# Mutating a minibinder against deoxyribodipyrimidine photo-lyase

The target is a deoxyribodipyrimidine photo-lyase from Pseudomonadota, an enzyme that uses light to repair UV-damaged DNA. The sequence used here may represent just one domain.

Target sequence: MKPLQLVWFKRDLRVYDHGALAEAARRGPVLPLYIAEPEYWSQPDASGRHWAFIAECLGELRTDLAALGQPLVIRVGEAVPVLGELLNRLPIQAVWSHEETGNGWTYARDIAVGDLLRTRGIPLH

The binder is a 66-residue miniprotein, starting from: PSFNEIFASVFKKYDESVKKVKNGEITEEEFVEENVKLFAEHSDIFEVDKPEKYFKKSYKRYKKSR

Backbone model:
Amino acid sequence: MKPLQLVWFKRDLRVYDHGALAEAARRGPVLPLYIAEPEYWSQPDASGRHWAFIAECLGELRTDLAALGQPLVIRVGEAVPVLGELLNRLPIQAVWSHEETGNGWTYARDIAVGDLLRTRGIPLH
Amino acid sequence: PSFNEIFASVFKKYDESVKKVKNGEITEEEFVEENVKLFAEHSDIFEVDKPEKYFKKSYKRYKKSR
């Protein structure tokens, strides 16, 4: 059994294209992941928060992934603990993510995720 | 109800409970119990690791934000 390719879908789902997903799928079975981060939405400068809009985007993504046989996993929590737990439980070979426009909170979060992955020896694409 | 309706409804209710924390209208025990129940009702969509611990941490964070 091949190790998993974790494809991390971040907050701005509109900018994802199929290229990273297709490349991850060529390397092994894919674990598509969305992390709902309620702390992000409590930040003062998160003015674009629209749960109805996010739900619509996730619904479309979930449908697309189901058609590929790759059901979307949705977790609620902070990104570092969620990813750390998945890395402990599953044979994840690499994490794939798309760069997105964010704020200071998302920037700090992305640095912390990078540090986690580097410490665990997991490449981030 | 559809996935979209459930997702949006759950996070709208969560946001309302966060407003209660910020306004001093809810205790830690009430906030934790309400949200553990809310997300457990939709466990086919959402997975929350150690939900009591997570929502206790969230309460303390939101109480401090004002």
């Amino acid at each position: 059994m091949k190790p998993l390719q974790l494809v991390w879908f971040k907050r701005d789902l509109r900018v994802y294209d199929h290229g990273a997903l297709a490349e991850a799928a060529r390397r092994g079975p894919v674990l598509p992941l969305y992390i709902a981060e309620p702390e992000y939405w409590s930040q003062p400068d998160a003015s674009g928060r629209h749960w109805a809009f996010i739900a619509e985007c996730l619904g479309e993504l979930r449908t697309d992934l189901a058609a590929l046989g790759q059901p979307l996993v949705i977790r609620v929590g902070e990104a570092v603990p969620v990813l750390g737990e998945l890395l402990n439980r599953l044979p994840i070979q690499a994490v794939w993510s798309h760069e997105e426009t964010g704020n200071g909170w998302t920037y700090a979060r992305d640095i912390a995720v990078g540090d986690l992955l580097r410490t665990r020896g997991i490449p981030l694409h | 109800p559809s996935f979209n309706e459930i997702f949006a409804s759950v996070f709208k209710k969560y946001d309302e409970s966060v407003k209660k924390v910020k306004n001093g209208e809810i205790t830690e025990e009430e906030f934790v119990e309400e949200n553990v129940k809310l997300f457990a009702e939709h466990s086919d969509i959402f997975e929350v690791d150690k939900p009591e611990k997570y929502f206790k941490k969230s309460y303390k964070r939101y109480k401090k934000s004002r």

The site on the target includes a helical face running from Trp51 to Arg62, a strand from Ile74 to Val76 with the loop that follows, and nearby helical turns around Pro38 and Pro81. All structures and binding outcomes here come from computation, not measurement.

Each mutant is made from the current lead and compared with it. The first lead is the starting design, which the model cannot place confidently on the target.

## Phenylalanine 11 to threonine

Changing phenylalanine 11 to threonine, in the binder's first helix, spares predicted affinity. A large aromatic side chain becomes small and polar, but neither version docks reliably, so no contacts explain the tie. Phe11 stays.

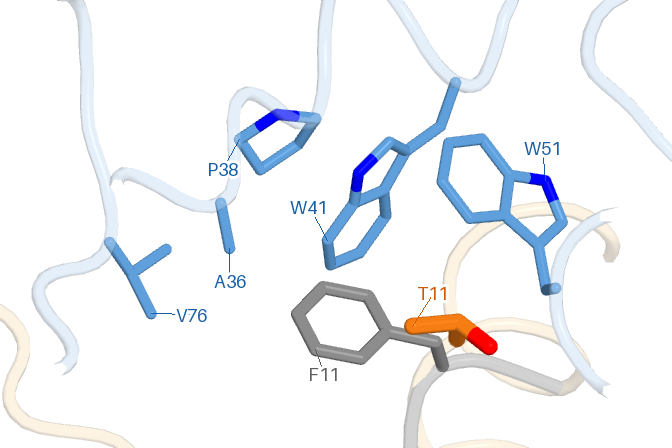
Phenylalanine 11 to threonine, with the old side chain gray, the new one orange, and target residues including Ala36, Trp51 and Val76 blue. In every panel, a dashed line is a polar contact in that particular model; some don't hold up in repeat predictions, and the text doesn't count them.

## Phenylalanine 39 to isoleucine

When you change phenylalanine 39 to isoleucine in the second helix, predicted affinity falls. Both designs lack a dependable pose. Isoleucine is smaller and branches next to the backbone, so it may fill the space less well. Phe39 stays.

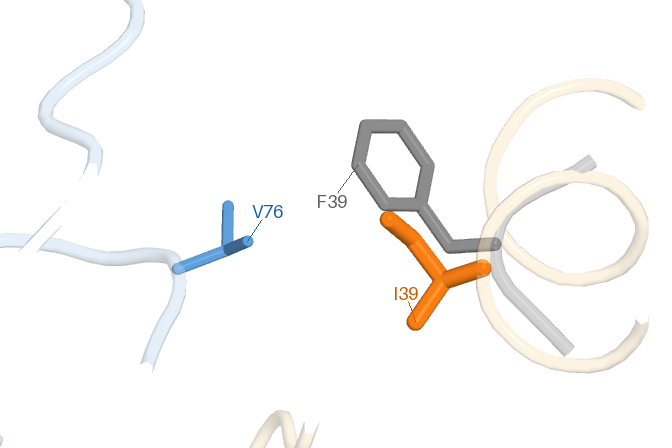
Phenylalanine 39 to isoleucine, shown with target Val76.

## Aspartate 49 to histidine

Per the model, binding moves upward on changing aspartate 49 to histidine, in the loop after the second helix. The binder now has a confident pose, in which His49 makes a backbone-to-backbone hydrogen bond with target Val76 and packs against target Pro81, Val82 and Glu85.

Aspartate has the same backbone groups, so the side chain is the likely cause. A ring may sit better against proline and valine, and it removes a negative charge near Glu85. This mutant becomes the current lead.

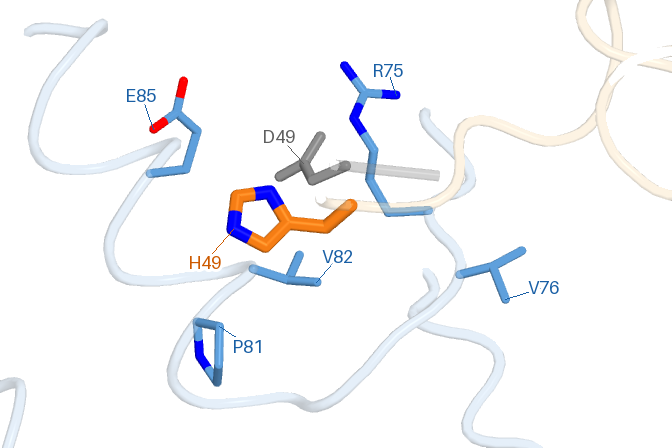
Aspartate 49 to histidine, shown with target Arg75, Val76, Pro81, Val82 and Glu85.

## Phenylalanine 39 to tyrosine

In silico, the phenylalanine 39 to tyrosine mutant declines in affinity relative to the current lead. Binder Phe39 packs against target Val76, whereas the mutant has no reliable placement. Tyrosine adds only a hydroxyl, which may lack room or a hydrogen-bond partner here. The mutation is dropped.

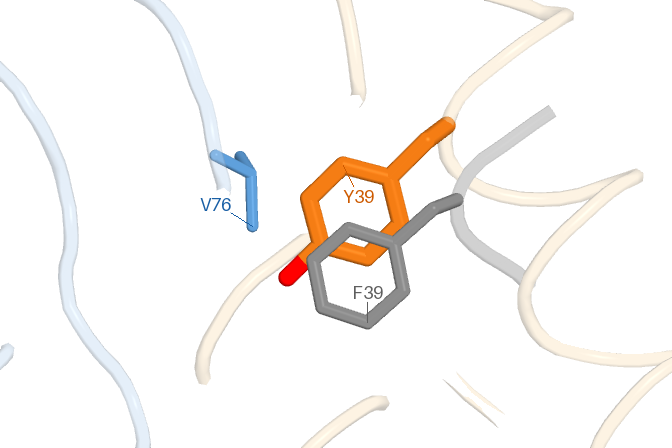
Phenylalanine 39 to tyrosine, beside target Val76.

## Phenylalanine 11 to tyrosine

With phenylalanine 11 changed to tyrosine, the binder is predicted to bind worse than the current lead. Its Phe11 rests against target Trp51, and with tyrosine the docking becomes uncertain. Threonine's hydroxyl made little difference, but that was on a short side chain in a design with no settled pose. One at the tip of a ring may reach too far. Phe11 stays.

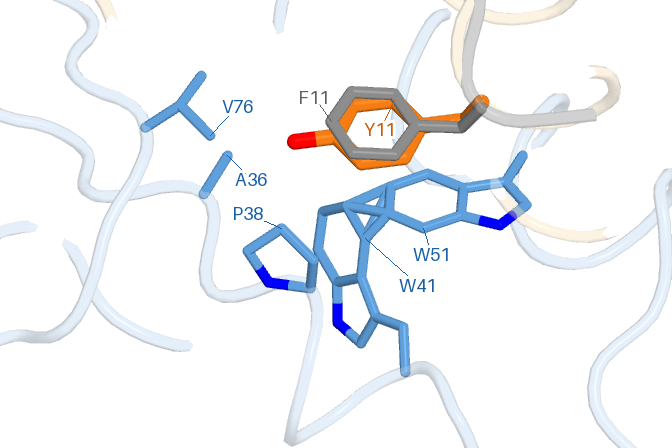
Phenylalanine 11 to tyrosine, shown with target Ala36, Pro38, Trp41, Trp51 and Val76.

## Phenylalanine 3 to proline

With phenylalanine 3 changed to proline, the binder underperforms the current lead by a wide predicted margin. Near the start of the first helix, Phe3 lies across target Leu58, Gly59, Arg62 and Ile74, and the mutant loses its defined pose. Glycine leaves room on a helix surface for a flat ring, and proline probably cannot cover that patch. It may also alter the backbone. Phe3 is retained.

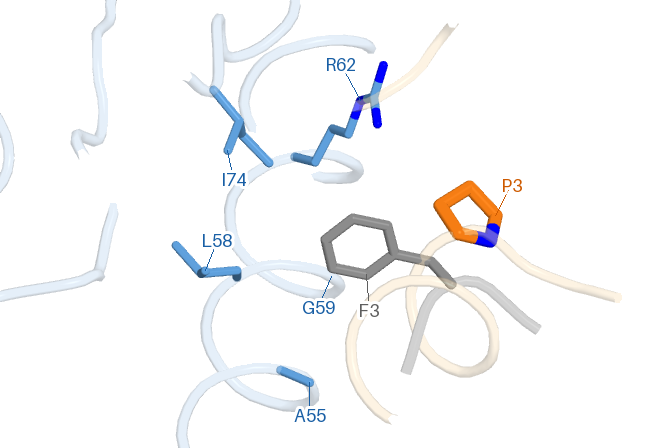
Phenylalanine 3 to proline, shown with target Ala55, Leu58, Gly59, Arg62 and Ile74.

## Isoleucine 45 to leucine

Changing isoleucine 45 to leucine, at the end of the second helix, greatly boosts predicted affinity. Binder Ile45 only grazes target Ile74, and Leu45 likewise just brushes Ile74 and Arg62, which hardly explains so large a gain.

However, binder Glu47 gains a backbone hydrogen bond with target Ile74. Leucine branches farther from the backbone and suits helices better, so it may let the following loop settle against the target's strand. This mutant, carrying Leu45 and His49, becomes the current lead.

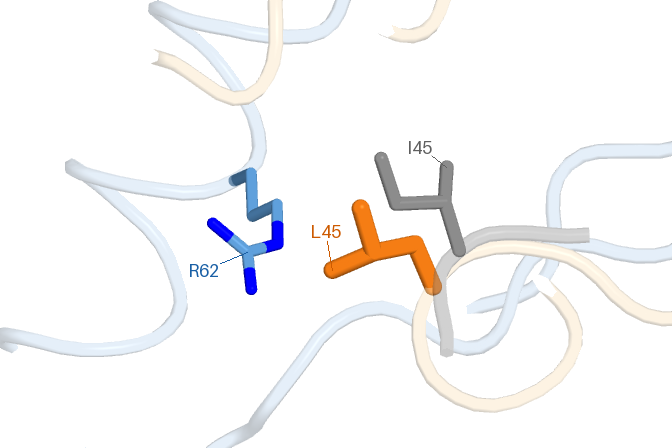
Isoleucine 45 to leucine, shown with target Arg62.

## Phenylalanine 46 to methionine

When you change phenylalanine 46 to methionine in the binder's loop, predicted affinity holds. Both side chains pack against target Ile74 and Val76, suggesting that this spot needs hydrophobic bulk but not necessarily a ring. With nothing gained, the lead keeps Phe46.

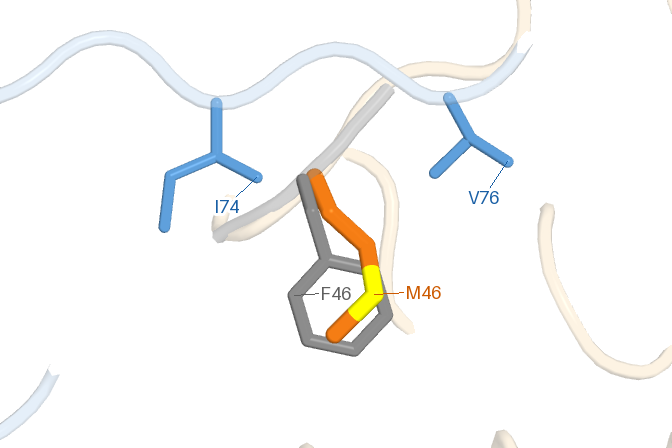
Phenylalanine 46 to methionine, beside target Ile74 and Val76.

## Tyrosine 14 to tryptophan

Per the model, binding moves sharply downward on changing tyrosine 14 to tryptophan in the first helix. Binder Tyr14 packs on target Pro38, a common pairing of aromatic ring and proline. The mutant cannot be placed with confidence. Its wider double ring may not fit, though the missing hydroxyl could also matter. Tyr14 stays.

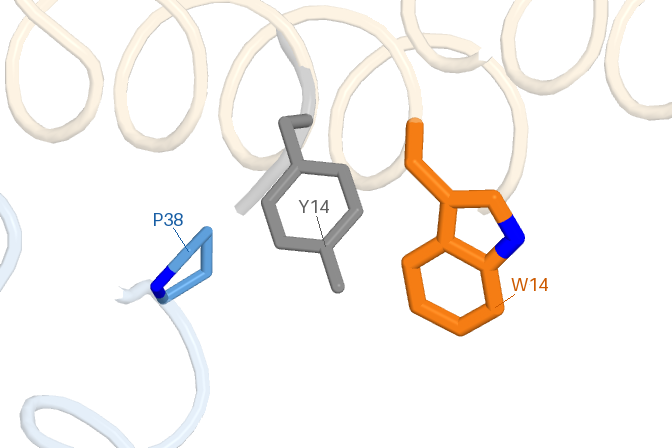
Tyrosine 14 to tryptophan near target Pro38, with the mutant laid onto the earlier design's pose.

## Glutamate 47 to phenylalanine

In silico, the glutamate 47 to phenylalanine mutant declines steeply in affinity. In the binder's loop, Glu47 makes backbone hydrogen bonds with target Ile74 and Val76, packs along Arg75 and forms a salt bridge with it. Phenylalanine keeps the hydrogen bonds and the packing but loses the salt bridge. That points to the charge pair as a major contributor, and Glu47 is kept.

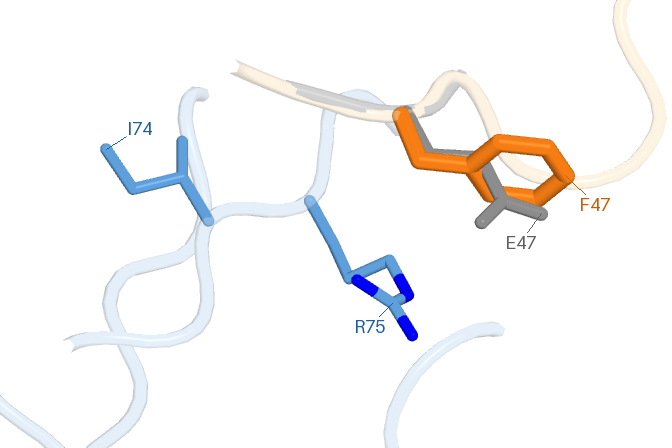
Glutamate 47 to phenylalanine, shown with target Ile74 and Arg75.

## Arginine 61 to lysine

With arginine 61 changed to lysine in the third helix, the binder is expected to bind like the current lead. Either residue packs on target Glu39 and forms salt bridges with target Glu39 and Glu78. A positive charge on a long side chain appears to be enough. The lead keeps Arg61.

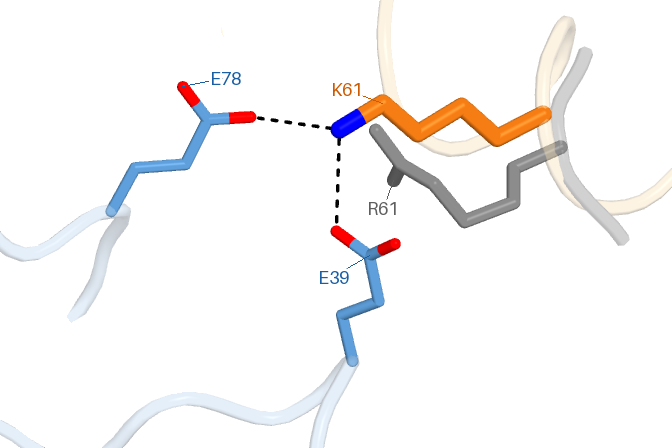
Arginine 61 to lysine, shown with target Glu39 and Glu78.

## Lysine 12 to serine

With lysine 12 changed to serine in the first helix, the binder matches the current lead in the predictions. Neither residue keeps a steady contact with the target, which probably explains why length and charge matter little here. Lys12 stays.

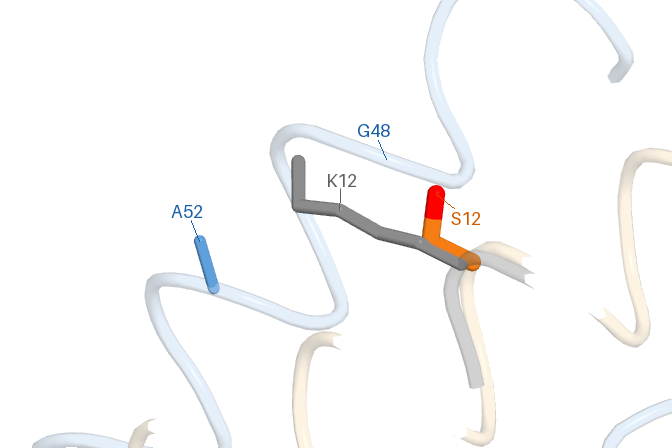
Lysine 12 to serine, shown with target Gly48 and Ala52.

## Phenylalanine 39 to leucine

Changing phenylalanine 39 to leucine severely compromises predicted affinity. The lead's Phe39 packs on target Val76, while the mutant finds no convincing pose. Isoleucine, tyrosine and leucine have all fared worse here, so neither hydrophobicity nor a ring alone seems sufficient. Phenylalanine's exact shape may matter, perhaps for the binder's own core as well, and it is retained.

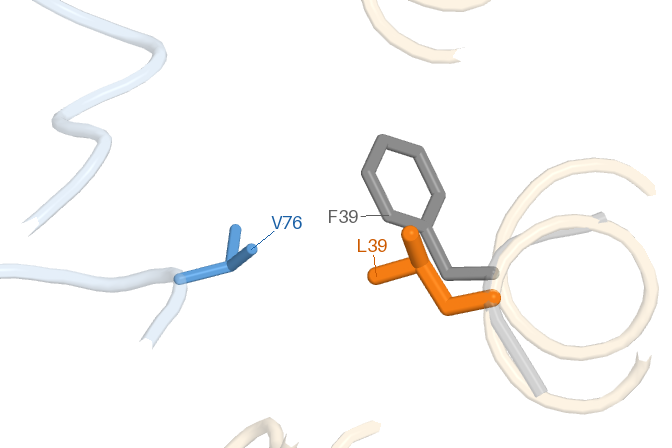
Phenylalanine 39 to leucine, beside target Val76.

## Phenylalanine 11 to methionine

When you change phenylalanine 11 to methionine, predicted affinity holds. In the current lead, Phe11 touches target Ala36, Trp51 and Val76, whereas Met11 keeps only the Trp51 contact. The other contacts thus seem dispensable. Flexible, nonpolar methionine may adapt to a space that rigid, hydroxyl-tipped tyrosine could not. The lead is unchanged.

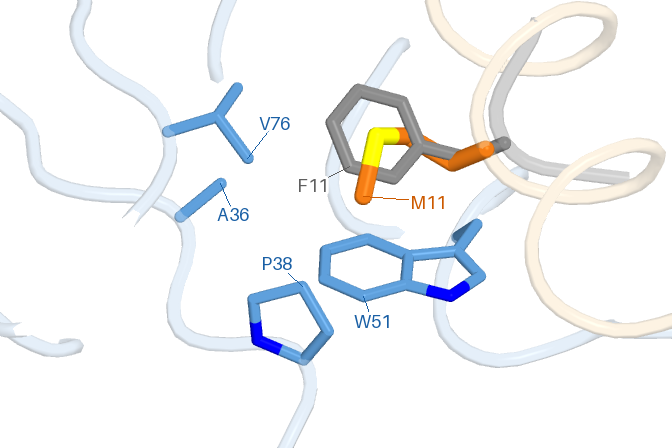
Phenylalanine 11 to methionine, shown with target Ala36, Pro38, Trp51 and Val76.

## Aspartate 15 to leucine

Per the model, binding moves far downward on changing aspartate 15 to leucine in the first helix. Binder Asp15 hydrogen-bonds to target Trp51, presumably at its ring NH. Leucine cannot do this and packs on target Ser42 instead.

Other contacts shift too. Binder Asn4 gains packing on target Glu56, binder Tyr62 gains a hydrogen bond to Ser42, and binder Phe7 loses touch with target Ile54. The gains apparently fail to offset the losses, and the bond to Trp51 may help position the whole helix. Asp15 stays.

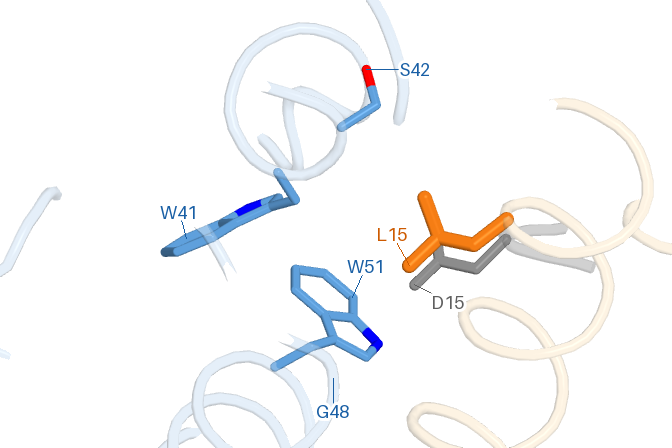
Aspartate 15 to leucine, shown with target Trp41, Ser42, Gly48 and Trp51.

## Arginine 61 to glycine

In silico, the arginine 61 to glycine mutant declines in affinity. The salt bridges to target Glu39 and Glu78 disappear, and Gly61 makes only glancing contact with target Glu39 and Ser42. Binder Lys57 also stops packing on Glu78. Since lysine was tolerated, the lost charge and reach are the likely cause, although glycine may also loosen the helix. Arg61 stays.

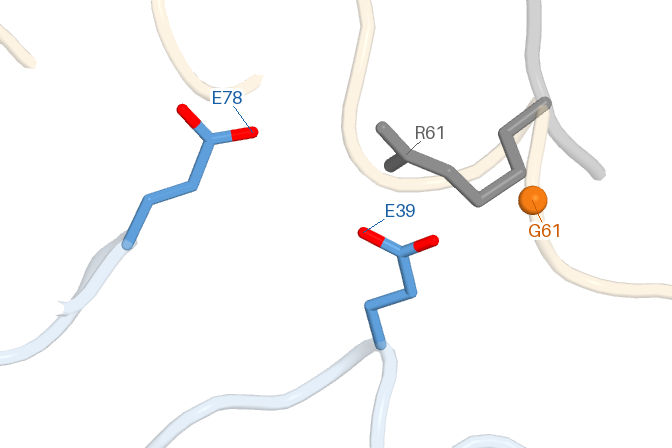
Arginine 61 to glycine, shown with target Glu39 and Glu78.

## The resulting design

The best design carries two mutations, aspartate 49 to histidine and isoleucine 45 to leucine. It has a confidently modelled interface and is predicted to bind far better than the starting design.

Final sequence: PSFNEIFASVFKKYDESVKKVKNGEITEEEFVEENVKLFAEHSDLFEVHKPEKYFKKSYKRYKKSR

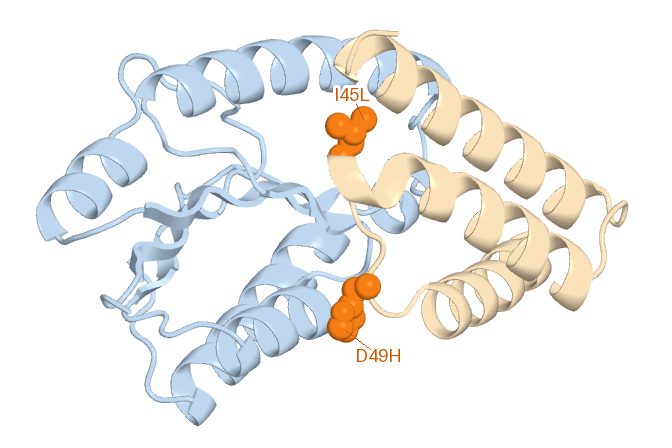
The whole final complex, with the target pale blue, the binder pale orange, and side chains that differ from the start as orange spheres.

## What this target wants from a binder

The predictions favor a binder loop that pairs its backbone with the target's strand at Ile74 and Val76. That loop does best with glutamate at 47 facing target Arg75, histidine at 49 against target Pro81, Val82 and Glu85, and phenylalanine or methionine at 46. Just before it, leucine is favored over isoleucine at 45.

They also favor hydrophobic cover from the binder's helices: Phe3 over target Leu58 and Gly59, phenylalanine or methionine at 11 against Trp51, Tyr14 on Pro38, and Phe39 on Val76. Among polar contacts, they favor binder Asp15 bonding to Trp51, and arginine or lysine at 61 reaching target Glu39 and Glu78. Binder Asn4, Phe7, Val48, Tyr54, Lys57 and Tyr62 also touch the target, but their preferences are untested.

The modelled results argue against enlarging the rings at 11 and 14, putting proline at 3, or replacing Phe39 even with a close relative. They also disfavor giving up the polar pairings at 15, 47 and 61 for a hydrophobic side chain or, at 61, for glycine.